Researcher: The starting design is an antibody Fv against a CAP domain-containing protein from Cytophagales.

Target sequence: MKKNIIVLLLTVTVFSCDKNDDPQPSTVEDEVLSLINDHRRSLGLANLELNTVIMEEARAHSCQMAEGSVPFGHQGFGDRVKRINEKIDGGASAENVANGYPTPQSVVAGWLNSSGHKKNIEGNYNLTGIGICKKENGTLYYTQIFIKK

Starting heavy and light chains: VH: DVQLQESGPSLVKPSQTLSLTCSVTGDSITSGEWSWIRKFPGNRLEYMGYVGDEGNPFYNPSLKSRISITRDTSKNQYYLDLNSVTTEDTATYYCANEGFEYWGQGTLVTVSA VL: DIVLTQSPATLSVTPGNSVSLSCRASQSIKFILHWYQQKSHESPRLLIKAVLVRASGIPSRFSGSGSGTDFTLSINSVETEDFGMYFCQQSRGKPYTFGGGTKLEIK

Predicted structure:
Amino acid sequence: MKKNIIVLLLTVTVFSCDKNDDPQPSTVEDEVLSLINDHRRSLGLANLELNTVIMEEARAHSCQMAEGSVPFGHQGFGDRVKRINEKIDGGASAENVANGYPTPQSVVAGWLNSSGHKKNIEGNYNLTGIGICKKENGTLYYTQIFIKK
Amino acid sequence: DVQLQESGPSLVKPSQTLSLTCSVTGDSITSGEWSWIRKFPGNRLEYMGYVGDEGNPFYNPSLKSRISITRDTSKNQYYLDLNSVTTEDTATYYCANEGFEYWGQGTLVTVSA
Amino acid sequence: DIVLTQSPATLSVTPGNSVSLSCRASQSIKFILHWYQQKSHESPRLLIKAVLVRASGIPSRFSGSGSGTDFTLSINSVETEDFGMYFCQQSRGKPYTFGGGTKLEIK
Repeated sequence: MKKNIIVLLLTVTVFSCDKNDDPQPSTVEDEVLSLINDHRRSLGLANLELNTVIMEEARAHSCQMAEGSVPFGHQGFGDRVKRINEKIDGGASAENVANGYPTPQSVVAGWLNSSGHKKNIEGNYNLTGIGICKKENGTLYYTQIFIKK
Repeated sequence: DVQLQESGPSLVKPSQTLSLTCSVTGDSITSGEWSWIRKFPGNRLEYMGYVGDEGNPFYNPSLKSRISITRDTSKNQYYLDLNSVTTEDTATYYCANEGFEYWGQGTLVTVSA
Repeated sequence: DIVLTQSPATLSVTPGNSVSLSCRASQSIKFILHWYQQKSHESPRLLIKAVLVRASGIPSRFSGSGSGTDFTLSINSVETEDFGMYFCQQSRGKPYTFGGGTKLEIK
């Protein structure tokens, strides 16, 4: 970076909100994506590309499940895809959810031990987003949304 | 609550076909992997295969030429047929749901002349 | 096929002591390793899925660890109800395979 530390504390973090950088995934969300893409590469499939619109929808769903405002599952998936497609104009879509897995490795292993979730992970998609939210008792809720653009 | 129960003969003669039924309650077999697993004398477990979505099976290659796993979704039952059995097929046969969270009670099948 | 090798074959323990059961895979299975208990005259019971996650109703004295090729099931303060067979199982690759088992018995 430049010698003068212009602060973007400016700006960025700082900005928190109006910074031109896209929202960043958490370290845990990044690791889940990395493990999903490791699996896809082991099969000769292309990596899924992170999309922040998808990630924000996934986070919102995970937080709603964690706080109990929607049941654990896929309720509202059609609306999530509709909102994503207002910005991305995507085609095929899928969703994986999970709760109670303490680490990225364990949730990915859990999804890969389920034929329906595994089918989504191995599917013909190119964009994804992962969102994680913690319930008050410490339980983690996970959502991954897949889009073909 | 998901329950699985095996049924079928306890004695089969060599060269015949071993046929078992798994009856499932508490969940639909239309999706997911619905498996057969056997335990030989001496505590060795062998995964045999499943019937999955749209009735598509997977078979352990060690059994591929002899095994068939099918389903009847209207009865919520799935089936094992193992052809040309020998005494080495004597085992306790289990059915299990995807993830092996729920198992049937197991049925001992003896292959003997 | 991915071979899972469990050791020891038999483990004798006095109730109240802690034990560790080993499962080694012939190739990396990452974290896709599960543990089952089977008592005499019972069906196998899922204990732990995905290395770390206890199944519903499994006491906290059971825990798992490991990754790649080396995995451990730990039982802290063994109780008399814990005696029986323990199996590891992988679902990283098909066919799914089980380890040869460890018999946990009273010393």

How does it sit?

Modeller: All the structures and binding outcomes here are computed estimates, with no measurement behind them. Numbering is sequential along each chain, so it differs from standard antibody schemes.

The light chain covers a helical stretch of the target and the loop before it. Light-chain F31 lies against target Q105, I32 against A109 and L112, and A50 against S106 and A109. Light-chain L52 meets the loop at P102 and T103, V53 meets Y101, and H34 and S91 hydrogen-bond to target N113. Further along, heavy-chain E98 hydrogen-bonds to target S114 and S115, and heavy-chain E33 rests on S115.

Researcher: What does light-chain R92L do, in CDR-L3?

Modeller: It scores above the starting design. The arginine only grazes target H39 and S42, and the leucine makes no lasting contact, so contacts don't explain the gain. This mutant becomes the parent, the design that further mutations build on.

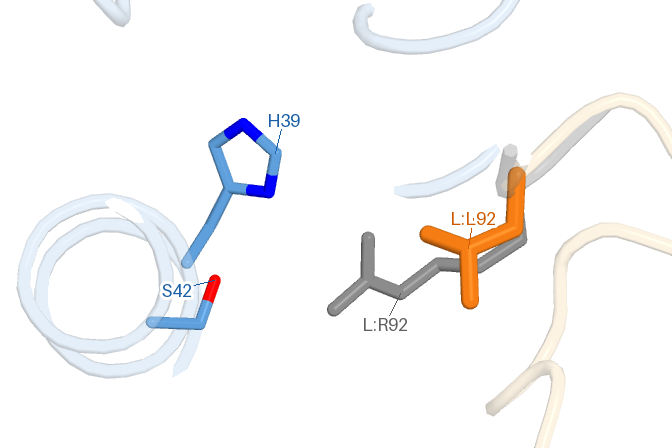
Light-chain R92L near target H39 and S42, with the old side chain gray, the new one orange and target residues blue. These views use one predicted model apiece and draw its polar contacts as dashes; the text counts only contacts that most of the models share.

Researcher: And heavy-chain E98D in CDR-H3, together with light-chain L52E in CDR-L2?

Modeller: The pair is predicted to stabilize the complex. Heavy-chain D98, though shorter, keeps the glutamate's packing on target S114 and S115 and its hydrogen bonds to S115, backbone included. Light-chain E52 still lies against target P102, now reaches S106, and hydrogen-bonds to T103 and S106, whose hydroxyls a leucine cannot pair with. Heavy-chain D53 also gains a salt bridge to target K119. This mutant can't apportion the credit, and both mutations carry forward.

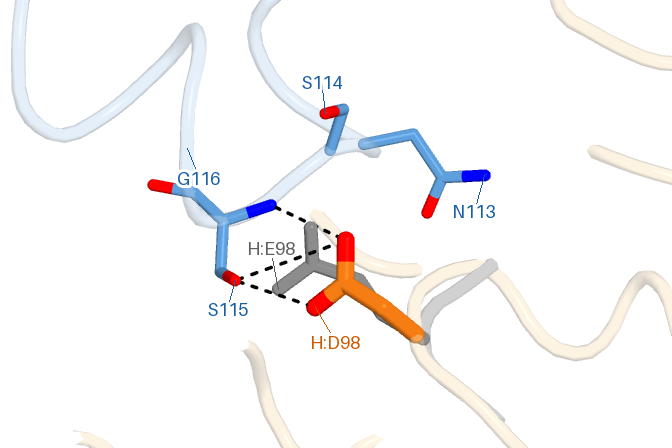
Heavy-chain E98D beside target N113, S114, S115 and G116, with the old binder laid onto the new pose.

Researcher: What about heavy-chain D98K with light-chain I32F?

Modeller: That mutant scores far below the parent, and the model cannot place it reliably. Lysine reverses the charge and removes an acceptor for target S115, while phenylalanine puts a broad ring where isoleucine fits against target A109 and L112. Either could be responsible.

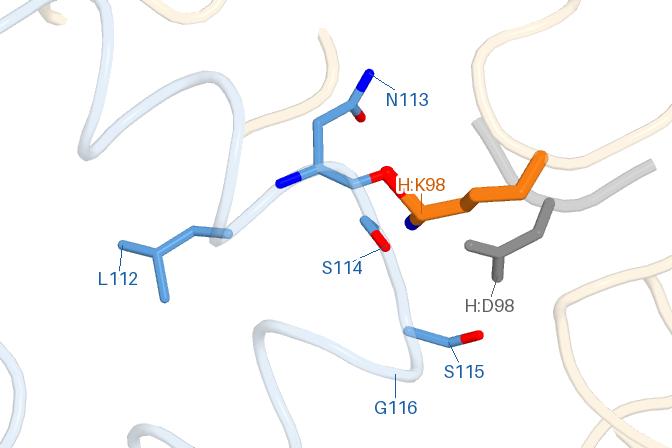
Heavy-chain D98K with target L112, N113, S114, S115 and G116.

Researcher: How does heavy-chain G99N fare, in CDR-H3?

Modeller: The calculation disfavors it. Glycine just brushes target N113, and asparagine packs against it, yet the extra contact doesn't pay. A side chain may crowd N113, which already has light-chain partners, or the loop may need glycine's backbone freedom.

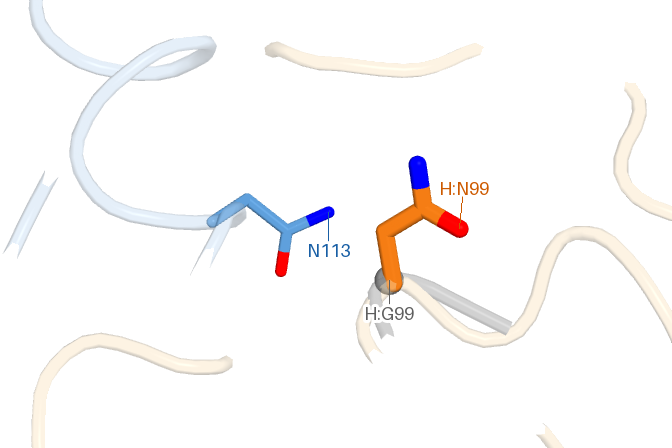
Heavy-chain G99N beside target N113.

Researcher: Take heavy-chain D53E in CDR-H2 along with heavy-chain G99S.

Modeller: Predicted binding is much weaker, with no dependable binding geometry. D53E keeps the charge but lengthens the side chain that pairs with target K119, and G99S again replaces the glycine near target N113. Their effects can't be separated, so the salt bridge isn't necessarily to blame.

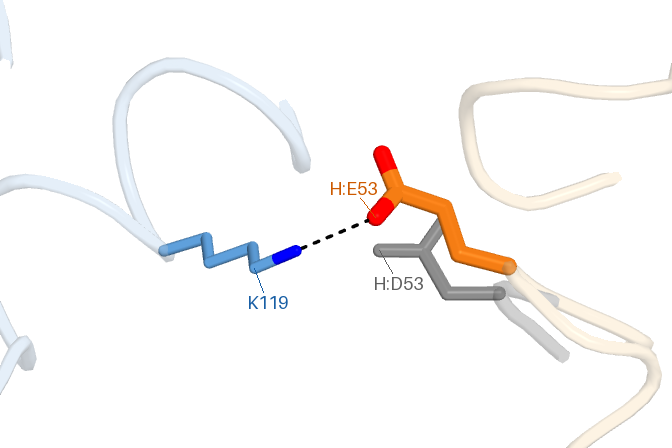
Heavy-chain D53E with target K119.

Researcher: What happens with light-chain A50Y, in CDR-L2?

Modeller: It is predicted to destabilize the complex severely, and its placement is uncertain. Alanine's methyl group sits against target S106 and A109 on the helix face. I infer that there is too little room for a tyrosine ring.

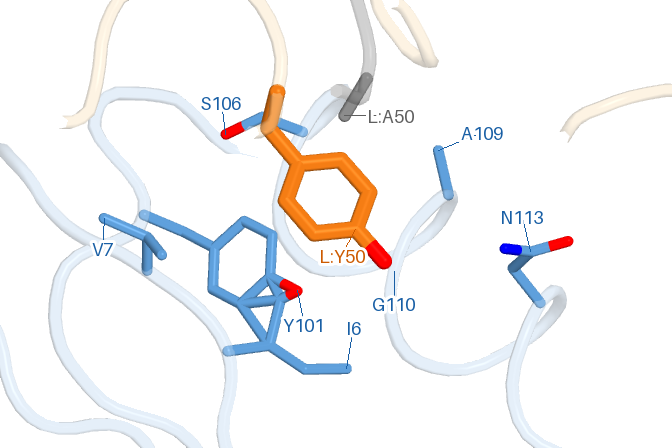
Light-chain A50Y with target residues including Y101, S106, A109, G110 and N113.

Researcher: And light-chain F31Y, in CDR-L1?

Modeller: This one is predicted to bind more tightly. Both rings lie against target Q105 and S106. The added hydroxyl may suit those polar neighbors, but it makes no new hydrogen bond to the target, and light-chain E52 loses its bond to S106. The contacts leave the gain unexplained. Y31 joins the parent.

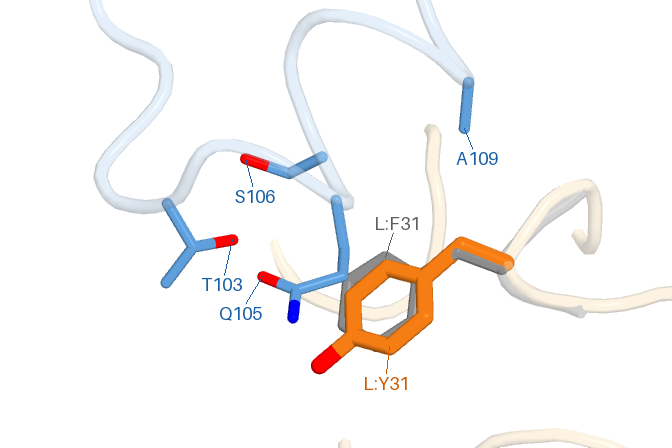
Light-chain F31Y with target T103, Q105, S106 and A109.

Researcher: What does light-chain E52D give?

Modeller: It scores far below the parent. Glutamate packs against target P102 and S106 and hydrogen-bonds to T103. Aspartate loses that bond and only skims the other residues. The charge is the same, so reach seems to matter.

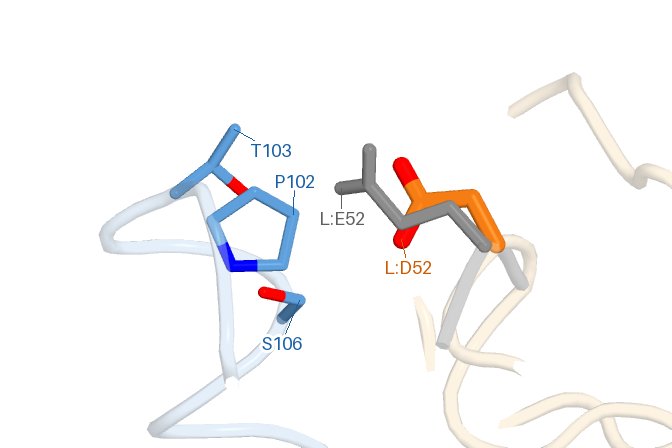
Light-chain E52D with target P102, T103 and S106.

Researcher: And light-chain E52L, which restores the starting residue?

Modeller: The calculation strongly disfavors it. Leucine keeps the contact with target P102 but loses S106 and the hydrogen bond to T103. Taken with aspartate, this suggests the position needs both length and a polar tip. It also supports a role for L52E in the earlier paired gain, although the background has since changed.

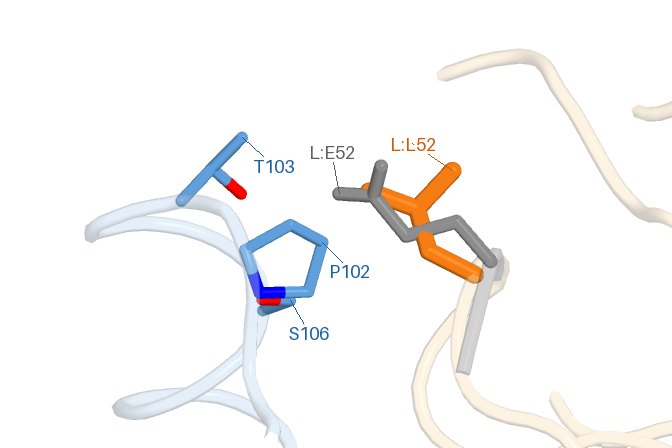
Light-chain E52L with target P102, T103 and S106.

Researcher: What about light-chain K49G, in the framework?

Modeller: It scores about level with the parent. Lysine lies against target Y101, and glycine gives that up, while light-chain Y31 picks up target A109. Either the lysine contributes little or the new contact offsets its loss. The parent keeps K49.

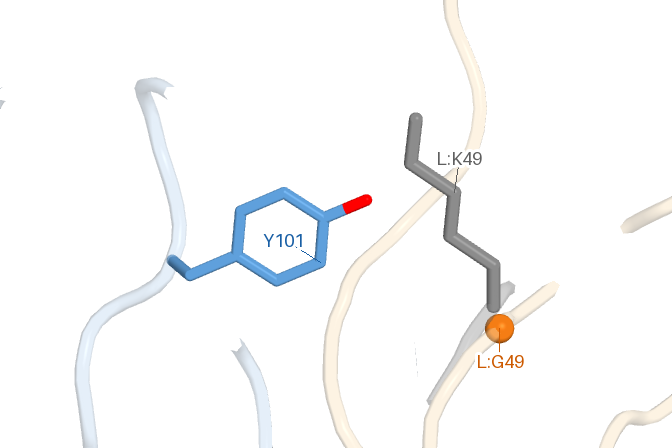
Light-chain K49G beside target Y101.

Researcher: How do light-chain K49Y and E52M do together?

Modeller: They are predicted to bind far more weakly, and no trustworthy pose emerges. Methionine has length but lacks the carboxylate that bonds to target T103, which fits the other results at position 52. Tyrosine might also crowd target Y101, so the cause remains open.

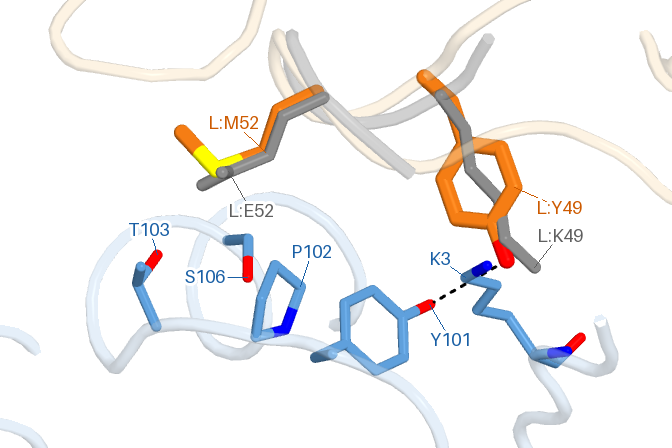
Light-chain E52M and K49Y with target residues including Y101, P102, T103 and S106.

Researcher: And light-chain Y31T with light-chain A50V?

Modeller: That combination greatly destabilizes the modelled complex, leaving its arrangement unclear. Threonine removes the ring that covers target Q105 and S106, while valine adds branching against S106 and A109. Both act on the same patch of helix, and this mutant alone can't distinguish them.

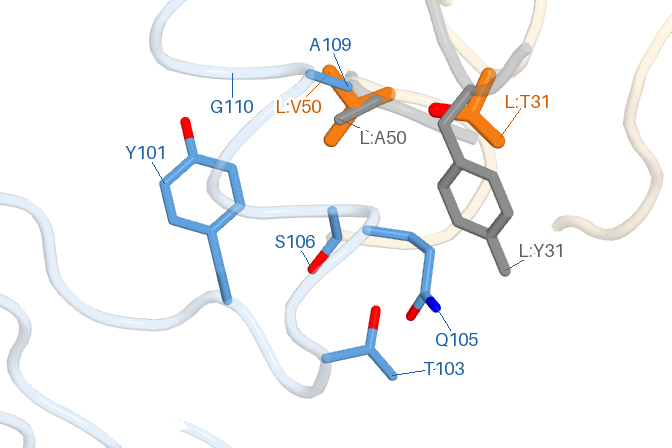
Light-chain A50V and Y31T with target residues including Q105, S106 and A109.

Researcher: What of heavy-chain D98N with light-chain S91Q, in CDR-L3?

Modeller: The mutant falls far below the parent, and the prediction settles on no convincing fit. Asparagine keeps aspartate's size but drops the charge beside target S114 and S115. Glutamine is considerably longer than the serine that hydrogen-bonds to target N113. Either could upset this polar network.

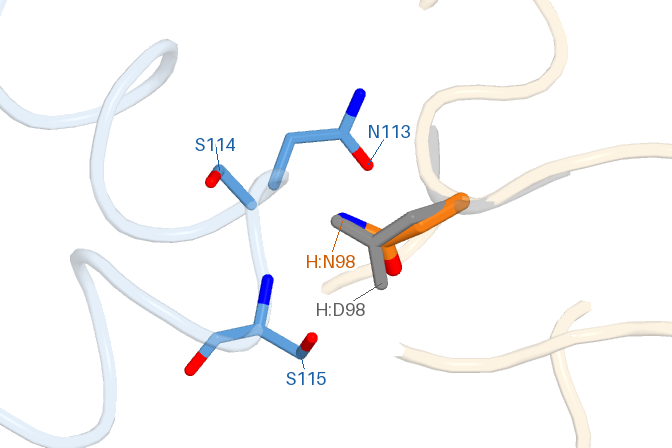
Heavy-chain D98N with target N113, S114 and S115, the mutant laid onto the parent's pose.

Researcher: What does heavy-chain G32H do, in CDR-H1?

Modeller: Predicted binding is essentially unchanged. Glycine lightly touches target S115, and histidine just as lightly touches S115 and G116. This position appears to lie at the rim, with room for a ring but little to gain. The parent keeps its glycine.

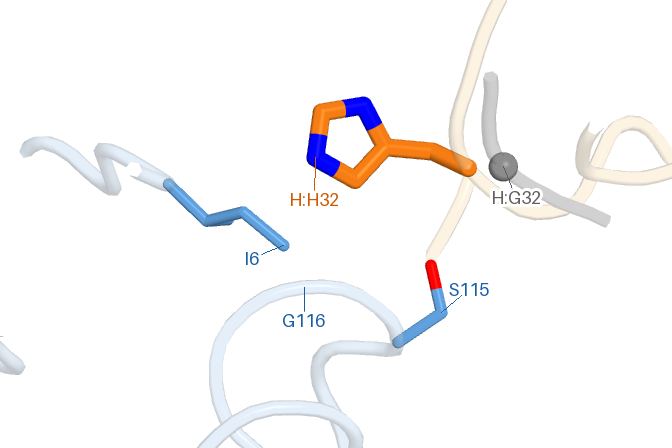
Heavy-chain G32H with target I6, S115 and G116.

Researcher: And heavy-chain G99R?

Modeller: It is heavily disfavored by the calculation. Arginine packs against target N113 and S114, where glycine hardly meets N113. As with asparagine, more contact comes with a poorer result. Crowding or loop strain would fit all the replacements here, and arginine also brings a positive charge next to heavy-chain D98.

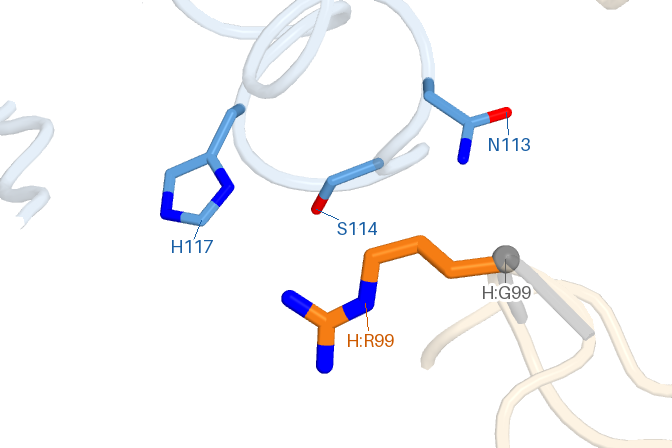
Heavy-chain G99R with target N113, S114 and H117.

Researcher: What about light-chain A50V by itself?

Modeller: It is predicted to bind more weakly. Valine keeps alanine's contacts with target S106 and A109 and adds Y101. With tyrosine faring much worse, the likely reading is a tight space that penalizes bulk. The loss is also smaller than with Y31T alongside, suggesting that removing the light-chain ring did additional harm.

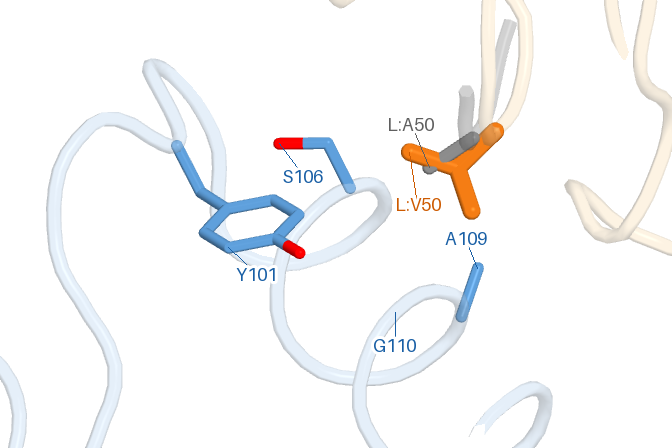
Light-chain A50V with target Y101, S106, A109 and G110.

Researcher: Which design comes out best overall?

Modeller: The one carrying heavy-chain E98D and light-chain F31Y, L52E and R92L. It scores far above the starting design, and its interface is predicted with confidence.

Final sequences: VH: DVQLQESGPSLVKPSQTLSLTCSVTGDSITSGEWSWIRKFPGNRLEYMGYVGDEGNPFYNPSLKSRISITRDTSKNQYYLDLNSVTTEDTATYYCANDGFEYWGQGTLVTVSA VL: DIVLTQSPATLSVTPGNSVSLSCRASQSIKYILHWYQQKSHESPRLLIKAVEVRASGIPSRFSGSGSGTDFTLSINSVETEDFGMYFCQQSLGKPYTFGGGTKLEIK

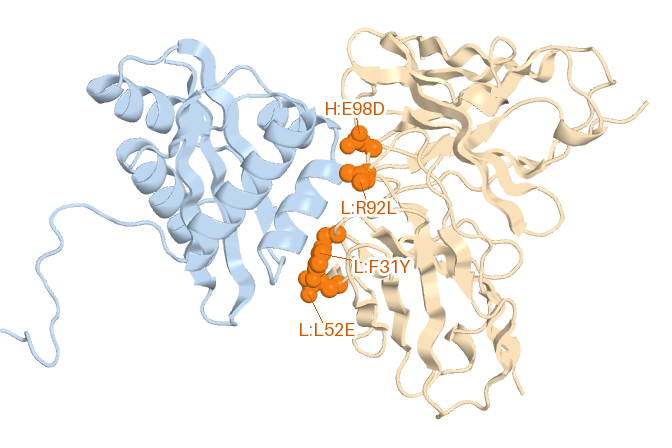
The whole final complex, with the target pale blue, the binder pale orange and the side chains that differ from the start as orange spheres.

Researcher: So what does this target want from a binder?

Modeller: At the target's P102, T103 and S106, the predictions favor light-chain E52, with both the reach and the polar tip to hydrogen-bond to T103. Along the helix, they favor an aromatic ring at light-chain 31, tyrosine over phenylalanine, and a small alanine at light-chain 50. Light-chain I32 supplies hydrophobic contact with target A109 and L112, and V53 with Y101.

The polar end is held by light-chain H34 and S91 at target N113, heavy-chain D98 and E33 at S115, and heavy-chain D53 at K119. The predictions are consistent with keeping those hydrogen-bonding and acidic side chains, though none is tested alone. Leucine is favored over arginine at light-chain 92 for no evident contact reason, while light-chain 49 and heavy-chain 32 tolerate glycine and histidine respectively.

The calculations argue against shortening light-chain E52 or making it nonpolar, enlarging light-chain A50, and replacing heavy-chain G99. At those last two positions, touching more of the target gives weaker predicted binding.